The target is an SgcJ/EcaC family oxidoreductase from Alphaproteobacteria.

Target sequence: MSAQEDIAKANAEFGAAFAAGNAEGVANCYTENGWFMVPGAPTLKGREAITAGFQGLMDSGITAAALKTDELEDLGDTAIETGEYILYAGDDIADQGRFMVNWKNIYGKWYLHRDIINSTVAAAE

Starting binder, a nanobody numbered sequentially along its chain: QVQLVESGGGSVQPGESLRLSCQASGRTISDFFMAWYRQAPGKQRELVARITTDDSAYYGDSAWGRFTISRDNTRNTVYLQMTSLNVEDTAVYYCNGVDFDAEKDGYVVQYWGRGTQVTVSS

The two are predicted to dock like this:
């Protein structure tokens, strides 16, 4: 399995946990000291903060996240992914944009270590 | 212009199987996320299954373990194989495509088919 294939499966696991309303499951896709950085808010550091952040999104009506890898640079036990994301509220797109993720391979499993998103909705026009 | 056309709907009895197809035209779907949604009368439209550009699949709770989404990029078609159907599966099933490259700079465009009726009754 290439890093690209393994990270695609990790992204699918992320999406599945999100769709299930499982904020802790989403946060467990990150390293124990992972960061999630969103526009206009302080960085969420660690799984506990990341869980609360995703729970807040879910409570606000976001029901799913979909992730598309555009490029992956495999650096061995780390990787750099750039891609595009969608946040759904039911069948509506509530947010969309780009992301960059630094991945870590820990004991054969890939985790999001540093995750930053850049929404394209508000900047478009 | 992208068009999505569903087929394969119909009436079946509980426990039977059905395969839905969604034929895309106007663009190839290799860069699309494709999905099936369904809507029963009086209900909100809900995700049944989604397949990514690299063929990773996601399933809604009601479909998990019974339905399989697949795609054939050479036929420009996505499929939903449904097994062990029950009366709660009665709905209009909609094909959905999200085109990450329809506009520039990371914007997406969402396309919907007109739907195909699936009816499960004894």
């Amino acid at each position: 399995m290439s890093a690209q294939e393994d990270i695609a499966k990790a992204n699918a696991e992320f999406g599945a946990a999100f769709a299930a309303g499982n904020a802790e499951g989403v946060a467990n896709c990150y390293t124990e000291n992972g960061w999630f950085m969103v526009p206009g808010a302080p960085t969420l550091k660690g799984r506990e903060a990341i869980t609360a952040g995703f729970q807040g999104l879910m409570d606000s009506g976001i029901t799913a996240a979909a992730l598309k890898t555009d490029e992956l640079e495999d650096l061995g036990d780390t990787a750099i992914e750039t891609g595009e994301y969608i946040l759904y509220a039911g069948d509506d797109i509530a947010d969309q944009g780009r992301f960059m993720v630094n991945w870590k391979n820990i004991y054969g499993k890939w985790y999001l270590h540093r995750d930053i998103i850049n929404s394209t909705v508000a900047a478009a026009e | 212009q992208v068009q999505l056309v569903e087929s394969g709907g119909g009436s079946v009895q509980p426990g039977e199987s059905l395969r839905l197809s969604c034929q895309a035209s106007g663009r190839t779907i290799s860069d699309f996320f494709m999905a099936w949604y369904r809507q029963a009368p009086g209900k909100q439209r809900e995700l049944v299954a989604r397949i990514t550009t690299d063929d990773s699949a996601y399933y809604g709770d009601s479909a998990w373990g019974r339905f399989t989404i697949s795609r054939d990029n050479t036929r420009n078609t996505v499929y939903l194989q449904m097994t062990s159907l029950n009366v709660e599966d009665t709905a209009v099933y909609y094909c959905n495509g999200v085109d990450f490259d329809a506009e520039k700079d990371g914007y997406v465009v969402q396309y919907w088919g007109r739907g195909t009726q699936v009816t499960v009754s004894s």

All structures and shifts in binding described here are predictions, not measurements.

Round 1 changes binder Asp31 to Asn in CDR1, where the aspartate has no consistent contact with the target. The modelled interaction gets stronger, and this variant becomes the template for further changes. Asn31 grazes target Lys68, and binder Tyr107 gains contact with target Ile93. These contacts do not clearly explain why removing the negative charge helps.

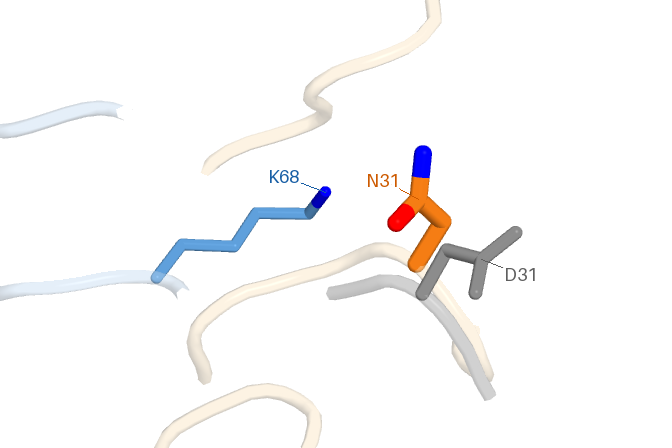
Binder Asp31 to Asn near target Lys68, with the old side chain gray, the new one orange and the target blue. Throughout, dashed lines are the polar contacts of just the one model drawn; a bond that most other predictions lack is treated as absent in the text.

Round 2 changes binder Arg50 to Val in CDR2, where the arginine rests against target Tyr88. The modelled interaction becomes much weaker, and the template is kept. The variant has no reliable placement on the target. In this background, a short valine may fail to replace the packing of the long arginine.

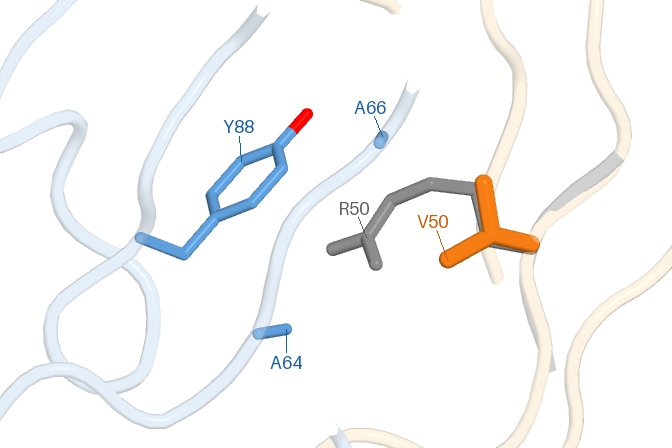
Binder Arg50 to Val, overlaid on the earlier pose, with target Ala64, Ala66 and Tyr88.

Round 3 tests binder Phe33 to Ile in CDR1, replacing a ring that lies across target Ala66, Leu67 and Lys68. Predicted binding is far weaker, so Phe33 stays. No dependable complex emerges. A branched side chain probably cannot cover this stretch of target strand as a flat ring does.

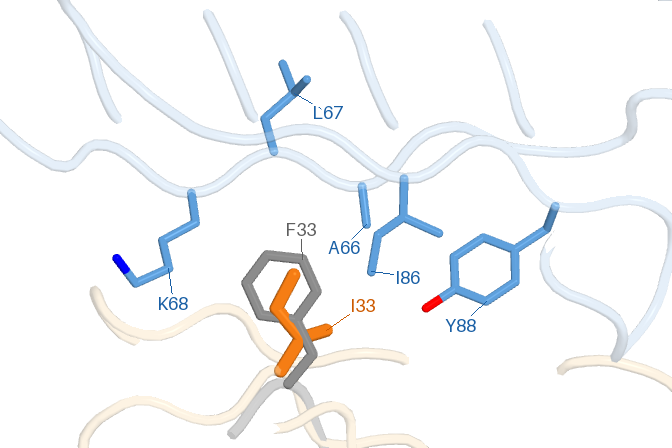
Binder Phe33 to Ile beside target Ala66, Leu67, Lys68, Ile86 and Tyr88.

Round 4 combines binder Asp54 to Thr, Tyr107 to Arg and Gln110 to Asn. Asp54 lightly contacts target Ala8 and Thr69, while in CDR3 Tyr107 lies against target Ile93 and Val121, and Gln110 also meets Ile93. The modelled interaction weakens sharply, and all three changes are dropped. The binding geometry is uncertain. Disturbed packing around target Ile93 is a possible cause, but no single change can be blamed.

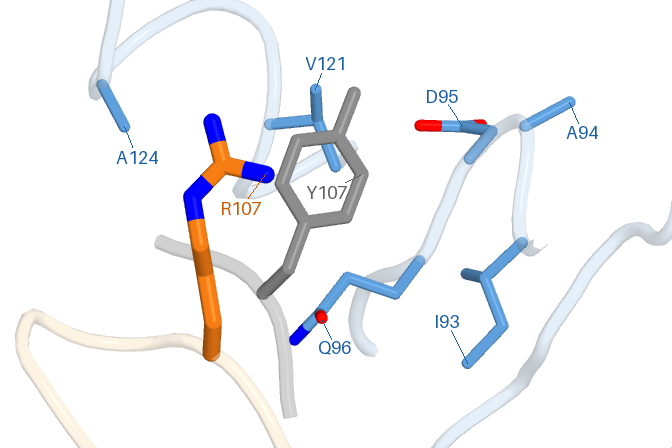
Binder Tyr107 to Arg, with nearby target residues including Ile93, Gln96 and Val121.

Round 5 combines binder Arg50 to Val, Asp55 to Gly and Tyr107 to Lys. Arg50 contacts target Tyr88, Asp55 in CDR2 has no stable partner, and Tyr107 contacts target Ile93 and Val121. The modelled interaction gets much stronger, and all three changes enter the template.

Val50 retains the contact with target Tyr88, Gly55 still has no stable partner, and Lys107 lies along target Gln96 and Val121. The framework contacts also shift. Binder Leu47 now meets target Tyr88 and forms a backbone-to-backbone hydrogen bond with target Gly90. Binder Arg45 trades its salt bridge with target Asp91 for a hydrogen bond to that residue's backbone, and binder Trp112 loses contact with it. Since Val50 alone is strongly unfavorable, its effect appears to depend on the accompanying changes. Together they may let the framework settle differently against this target loop, although their separate contributions are unknown.

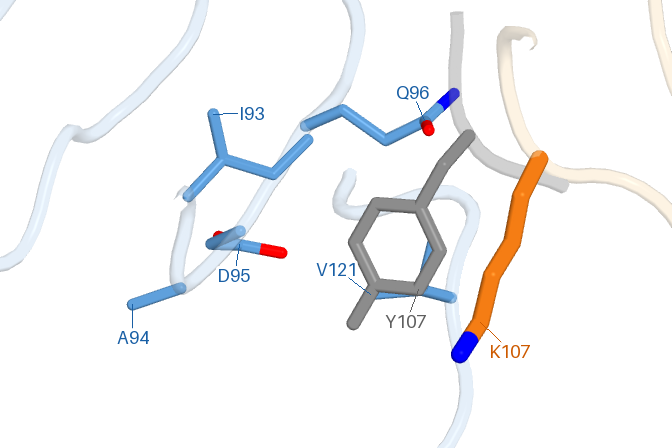
Binder Tyr107 to Lys beside target Ile93, Ala94, Asp95, Gln96 and Val121.

Round 6 changes binder Glu103 to Arg, at a CDR3 position with no lasting target contact. The result is a stronger modelled interaction, and Arg103 is carried forward. It forms a salt bridge with target Glu84. Reversing the charge probably turns an unhelpful neighbor of this acidic residue into a partner long enough to reach it.

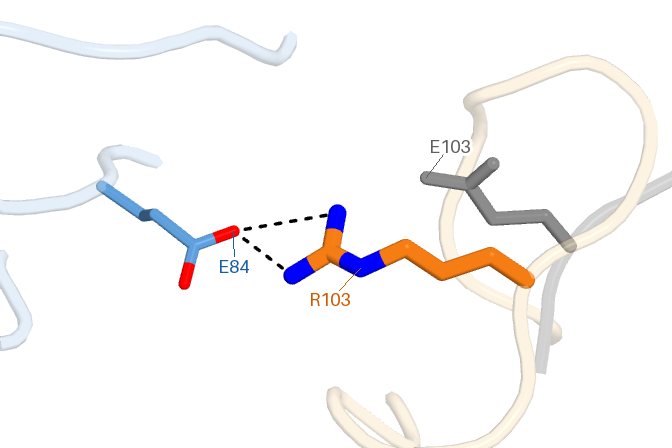
Binder Glu103 to Arg with target Glu84.

Round 7 brings together binder Phe33 to Ser, Ala35 to Val and Tyr59 to Ile. In the template, Phe33 covers target Ala66, Leu67, Lys68 and Ile86, while Ala35 just reaches target Tyr88 and Tyr59 brushes target Ala19. Predicted binding weakens greatly, leaving the template as it is. The variant cannot be placed with confidence. Loss of the ring at 33 would fit round 3, though the other changes may contribute.

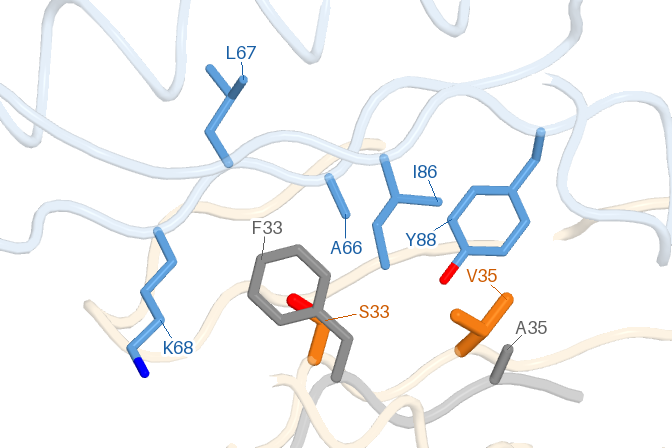
Binder Phe33 to Ser and Ala35 to Val, with target Ala66, Leu67, Lys68, Ile86 and Tyr88.

Round 8 changes binder Phe33 to Tyr, adding a hydroxyl to the ring that contacts target Ala66, Leu67, Lys68 and Ile86. The modelled interaction is much weaker, and the change is discarded. No reliable pose shows the new contacts. An aromatic ring alone is evidently not enough, perhaps because the hydroxyl lacks room or is buried without a hydrogen-bond partner.

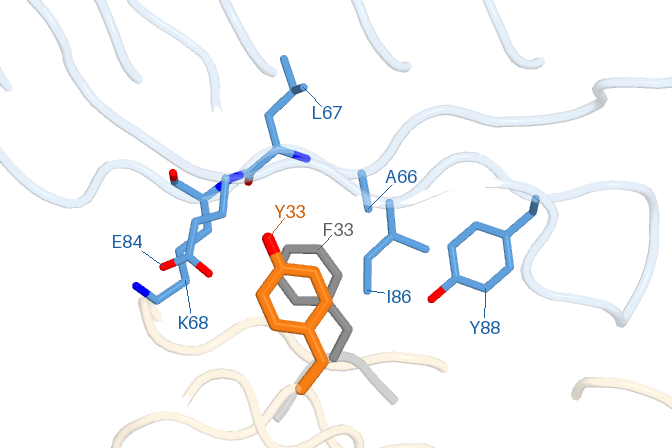
Binder Phe33 to Tyr among target Ala66, Leu67, Lys68, Glu84, Ile86 and Tyr88.

Round 9 tests binder Gly106 to Ala in CDR3, where the glycine skims target Gln96 and Thr120. A large weakening of the modelled interaction follows, so Gly106 remains. The complex is poorly defined, and the light original contacts do not explain the loss. Glycine may allow a loop conformation that residues with side chains adopt less readily.

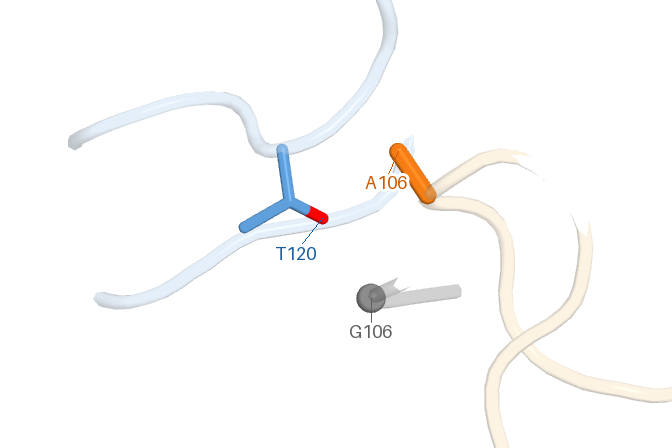
Binder Gly106 to Ala, superimposed on the earlier pose, near target Thr120.

Round 10 changes binder Gln110 to Arg. The glutamine hydrogen-bonds to target Asp92 and rests against target Ile93. The modelled interaction gets weaker, and the template keeps Gln110. Arg110 forms a salt bridge with Asp92 and still contacts Ile93, but binder Tyr37 loses its contact with Asp92. The larger side chain may disturb the neighboring fit by more than the charge pair repays.

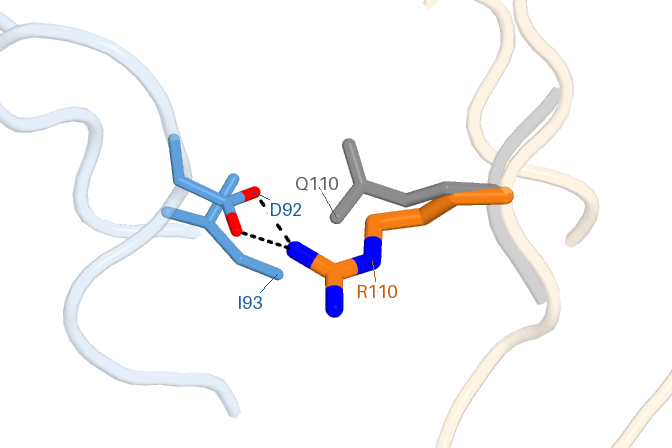
Binder Gln110 to Arg beside target Asp92 and Ile93.

Round 11 combines binder Phe33 to Ser, Tyr59 to Phe and Phe100 to Asp. Phe33 contacts target Ala66 through Lys68 and Ile86, Tyr59 grazes target Ala19, and Phe100 in CDR3 lies over target Lys68, Glu84 and Ile86. Computed binding is far weaker, and none of the changes is kept. No trustworthy arrangement is found. Removing two rings probably strips away much of the nonpolar packing, and Asp100 could also repel target Glu84.

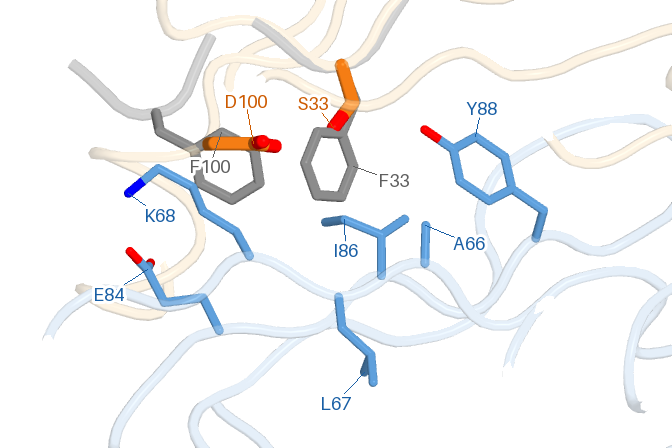
Binder Phe33 to Ser and Phe100 to Asp, overlaid on the earlier pose, with target residues including Ala66, Lys68, Glu84 and Ile86.

Round 12 tests binder Tyr58 to Leu, Phe100 to Asp and Gln110 to Ile. Tyr58 in CDR2 touches target Gly15 and Ala16 on a helix and Ala66 on a strand. Phe100 covers target Lys68, Glu84 and Ile86, and Gln110 engages target Asp92 and Ile93. The modelled interaction weakens greatly, and the template stands. With no dependable pose, the cause is uncertain. An acid near target Glu84 and the loss of the glutamine's hydrogen bond are both plausible costs.

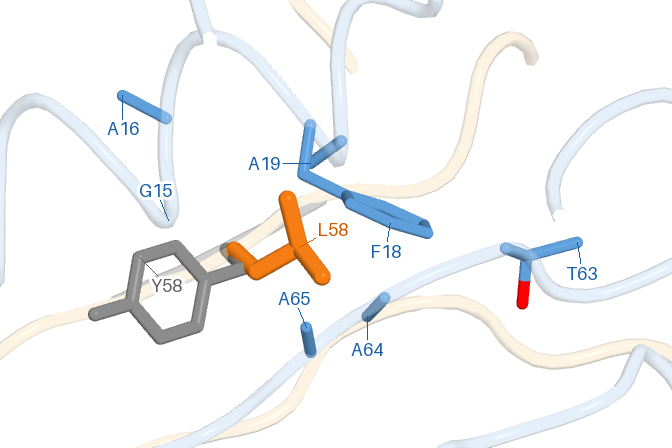
Binder Tyr58 to Leu, placed on the earlier pose, with target residues including Gly15, Ala16 and Ala19.

Round 13 combines binder Tyr58 to Leu, Val98 to Leu and Arg103 to His. Tyr58 contacts target Gly15, Ala16 and Ala66, Val98 in CDR3 meets target Ile86, and Arg103 pairs with target Glu84. The strength of the modelled interaction is about the same, and the template is retained.

Leu58 keeps only target Ala66, Leu98 reaches target Ile93 as well as Ile86, and His103 hydrogen-bonds to target Glu84. Binder Leu47 gains packing and a backbone hydrogen bond with target Asp91, and binder Gly106 gains a backbone hydrogen bond to target Thr120. Meanwhile, binder Tyr37 loses target Asp91 and Asp92, and binder Arg45 loses its hydrogen bond to the Asp91 backbone. Gains and losses may cancel. The tolerance of Leu58 here suggests that it is not the main problem in round 12.

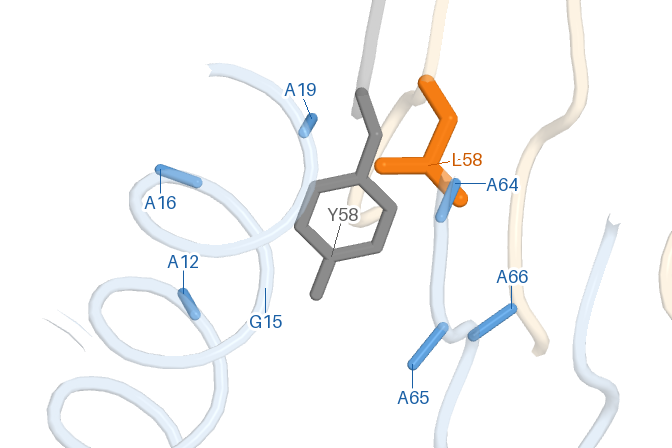
Binder Tyr58 to Leu, with surrounding target residues including Gly15, Ala16 and Ala66.

Round 14 changes binder Gly106 to Arg, at the site of light contact with target Gln96 and Thr120. Predicted binding becomes much weaker, and glycine is kept. The variant has no well-defined position on the target. Because both small alanine and large arginine are unfavorable, the backbone freedom of glycine is a plausible requirement.

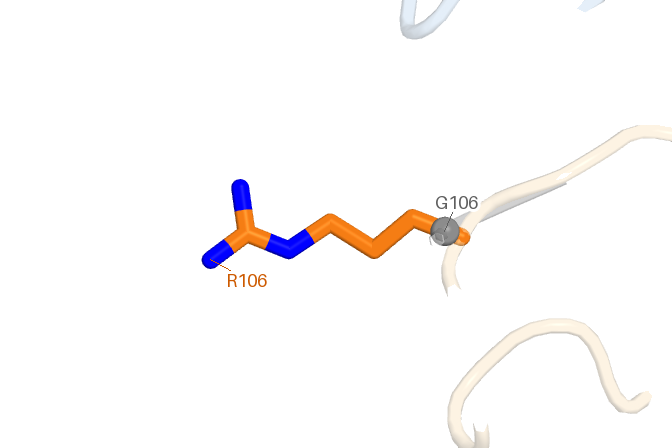
Binder Gly106 to Arg, overlaid on the earlier pose, with no target residue close enough to draw.

Round 15 tests binder Lys107 to Asn, where the template's lysine lies against target Gln96. The modelled interaction is essentially unchanged, and Lys107 stays. Asn107 keeps the Gln96 contact and adds a hydrogen bond to target Thr120. A positive charge seems unnecessary here, and the new bond may only offset the cost of displacing water.

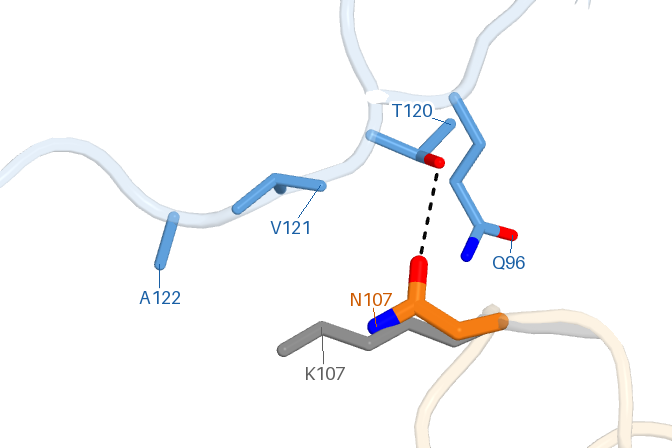
Binder Lys107 to Asn with target Gln96, Thr120, Val121 and Ala122.

Round 16 changes binder Phe100 to Pro, replacing the ring over target Lys68, Glu84 and Ile86. This gives a far weaker modelled interaction and is not carried forward. The new contacts cannot be assigned reliably. Proline offers less packing surface and constrains the backbone, and either effect could unsettle CDR3.

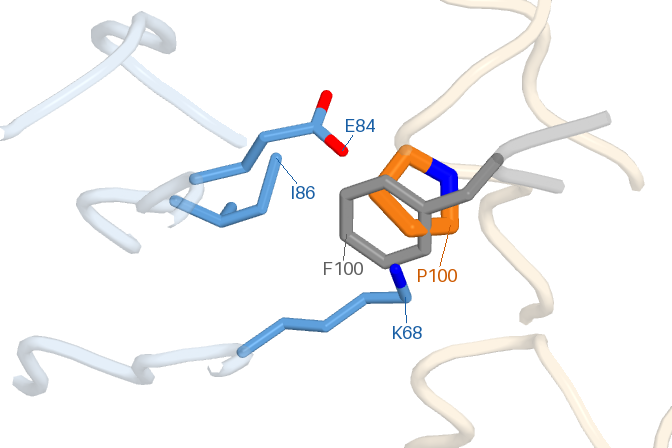
Binder Phe100 to Pro, superimposed on the earlier pose, with target Lys68, Glu84 and Ile86.

Round 17 tests binder Phe33 to Val, again at the contact with target Ala66, Leu67, Lys68 and Ile86. The modelled interaction weakens sharply, so the template is unchanged. No convincing complex is predicted. Like isoleucine, valine probably lacks the reach and flat face needed to span these strand residues.

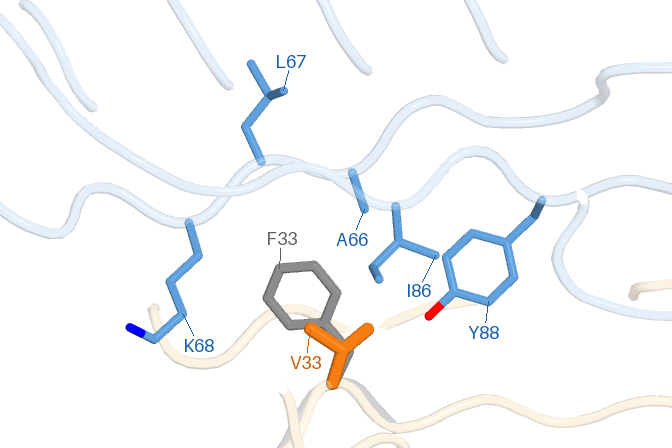
Binder Phe33 to Val, overlaid on the earlier pose, with target Ala66, Leu67, Lys68, Ile86 and Tyr88.

The best design overall is the template from round 6, carrying Asp31 to Asn, Arg50 to Val, Asp55 to Gly, Glu103 to Arg and Tyr107 to Lys. Its modelled interaction is much stronger than that of the starting nanobody, and its interface is predicted with confidence.

Final sequence: QVQLVESGGGSVQPGESLRLSCQASGRTISNFFMAWYRQAPGKQRELVAVITTDGSAYYGDSAWGRFTISRDNTRNTVYLQMTSLNVEDTAVYYCNGVDFDARKDGKVVQYWGRGTQVTVSS

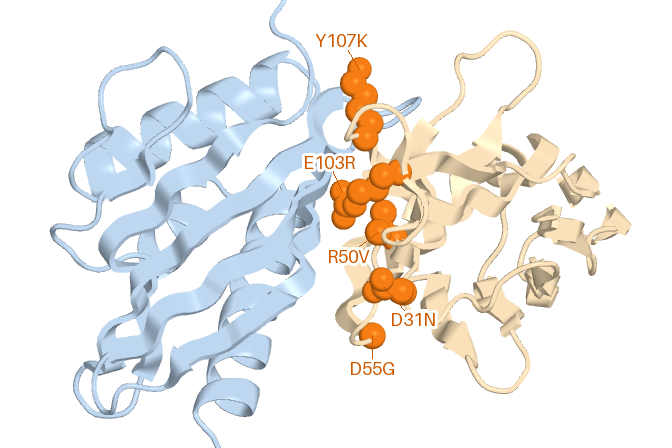
The whole final complex, with the target pale blue, the binder pale orange and the side chains that differ from the start as orange spheres.

The predictions favor a binder that covers the target's strands with nonpolar side chains. Binder Phe33 and Phe100 share target Lys68 and Ile86, binder Val98 adds to the Ile86 contact, and binder Leu47 and Val50 meet target Tyr88. Val50 is favored only as tested together with Gly55 and Lys107. Around this core, the predictions favor neutral Asn over Asp at binder position 31, Arg at 103 opposite target Glu84, Gly at 106, and Gln at 110 beside target Asp92 and Ile93. Binder framework residues Tyr37, Arg45 and Leu47 hold the target loop from Gly90 to Asp92, and binder Val108 makes a backbone hydrogen bond to target Gln96.

Binder position 107 accepts either Lys or Asn, and Leu58, Leu98 and His103 are tolerated as a set. The changes to avoid, on these predictions, are replacing Phe33 even with tyrosine, putting proline or probably an acid at 100, adding a side chain at 106, and lengthening Gln110 to arginine. An added salt bridge or hydrogen bond does not by itself ensure stronger predicted binding, so each is best judged together with the contacts around it.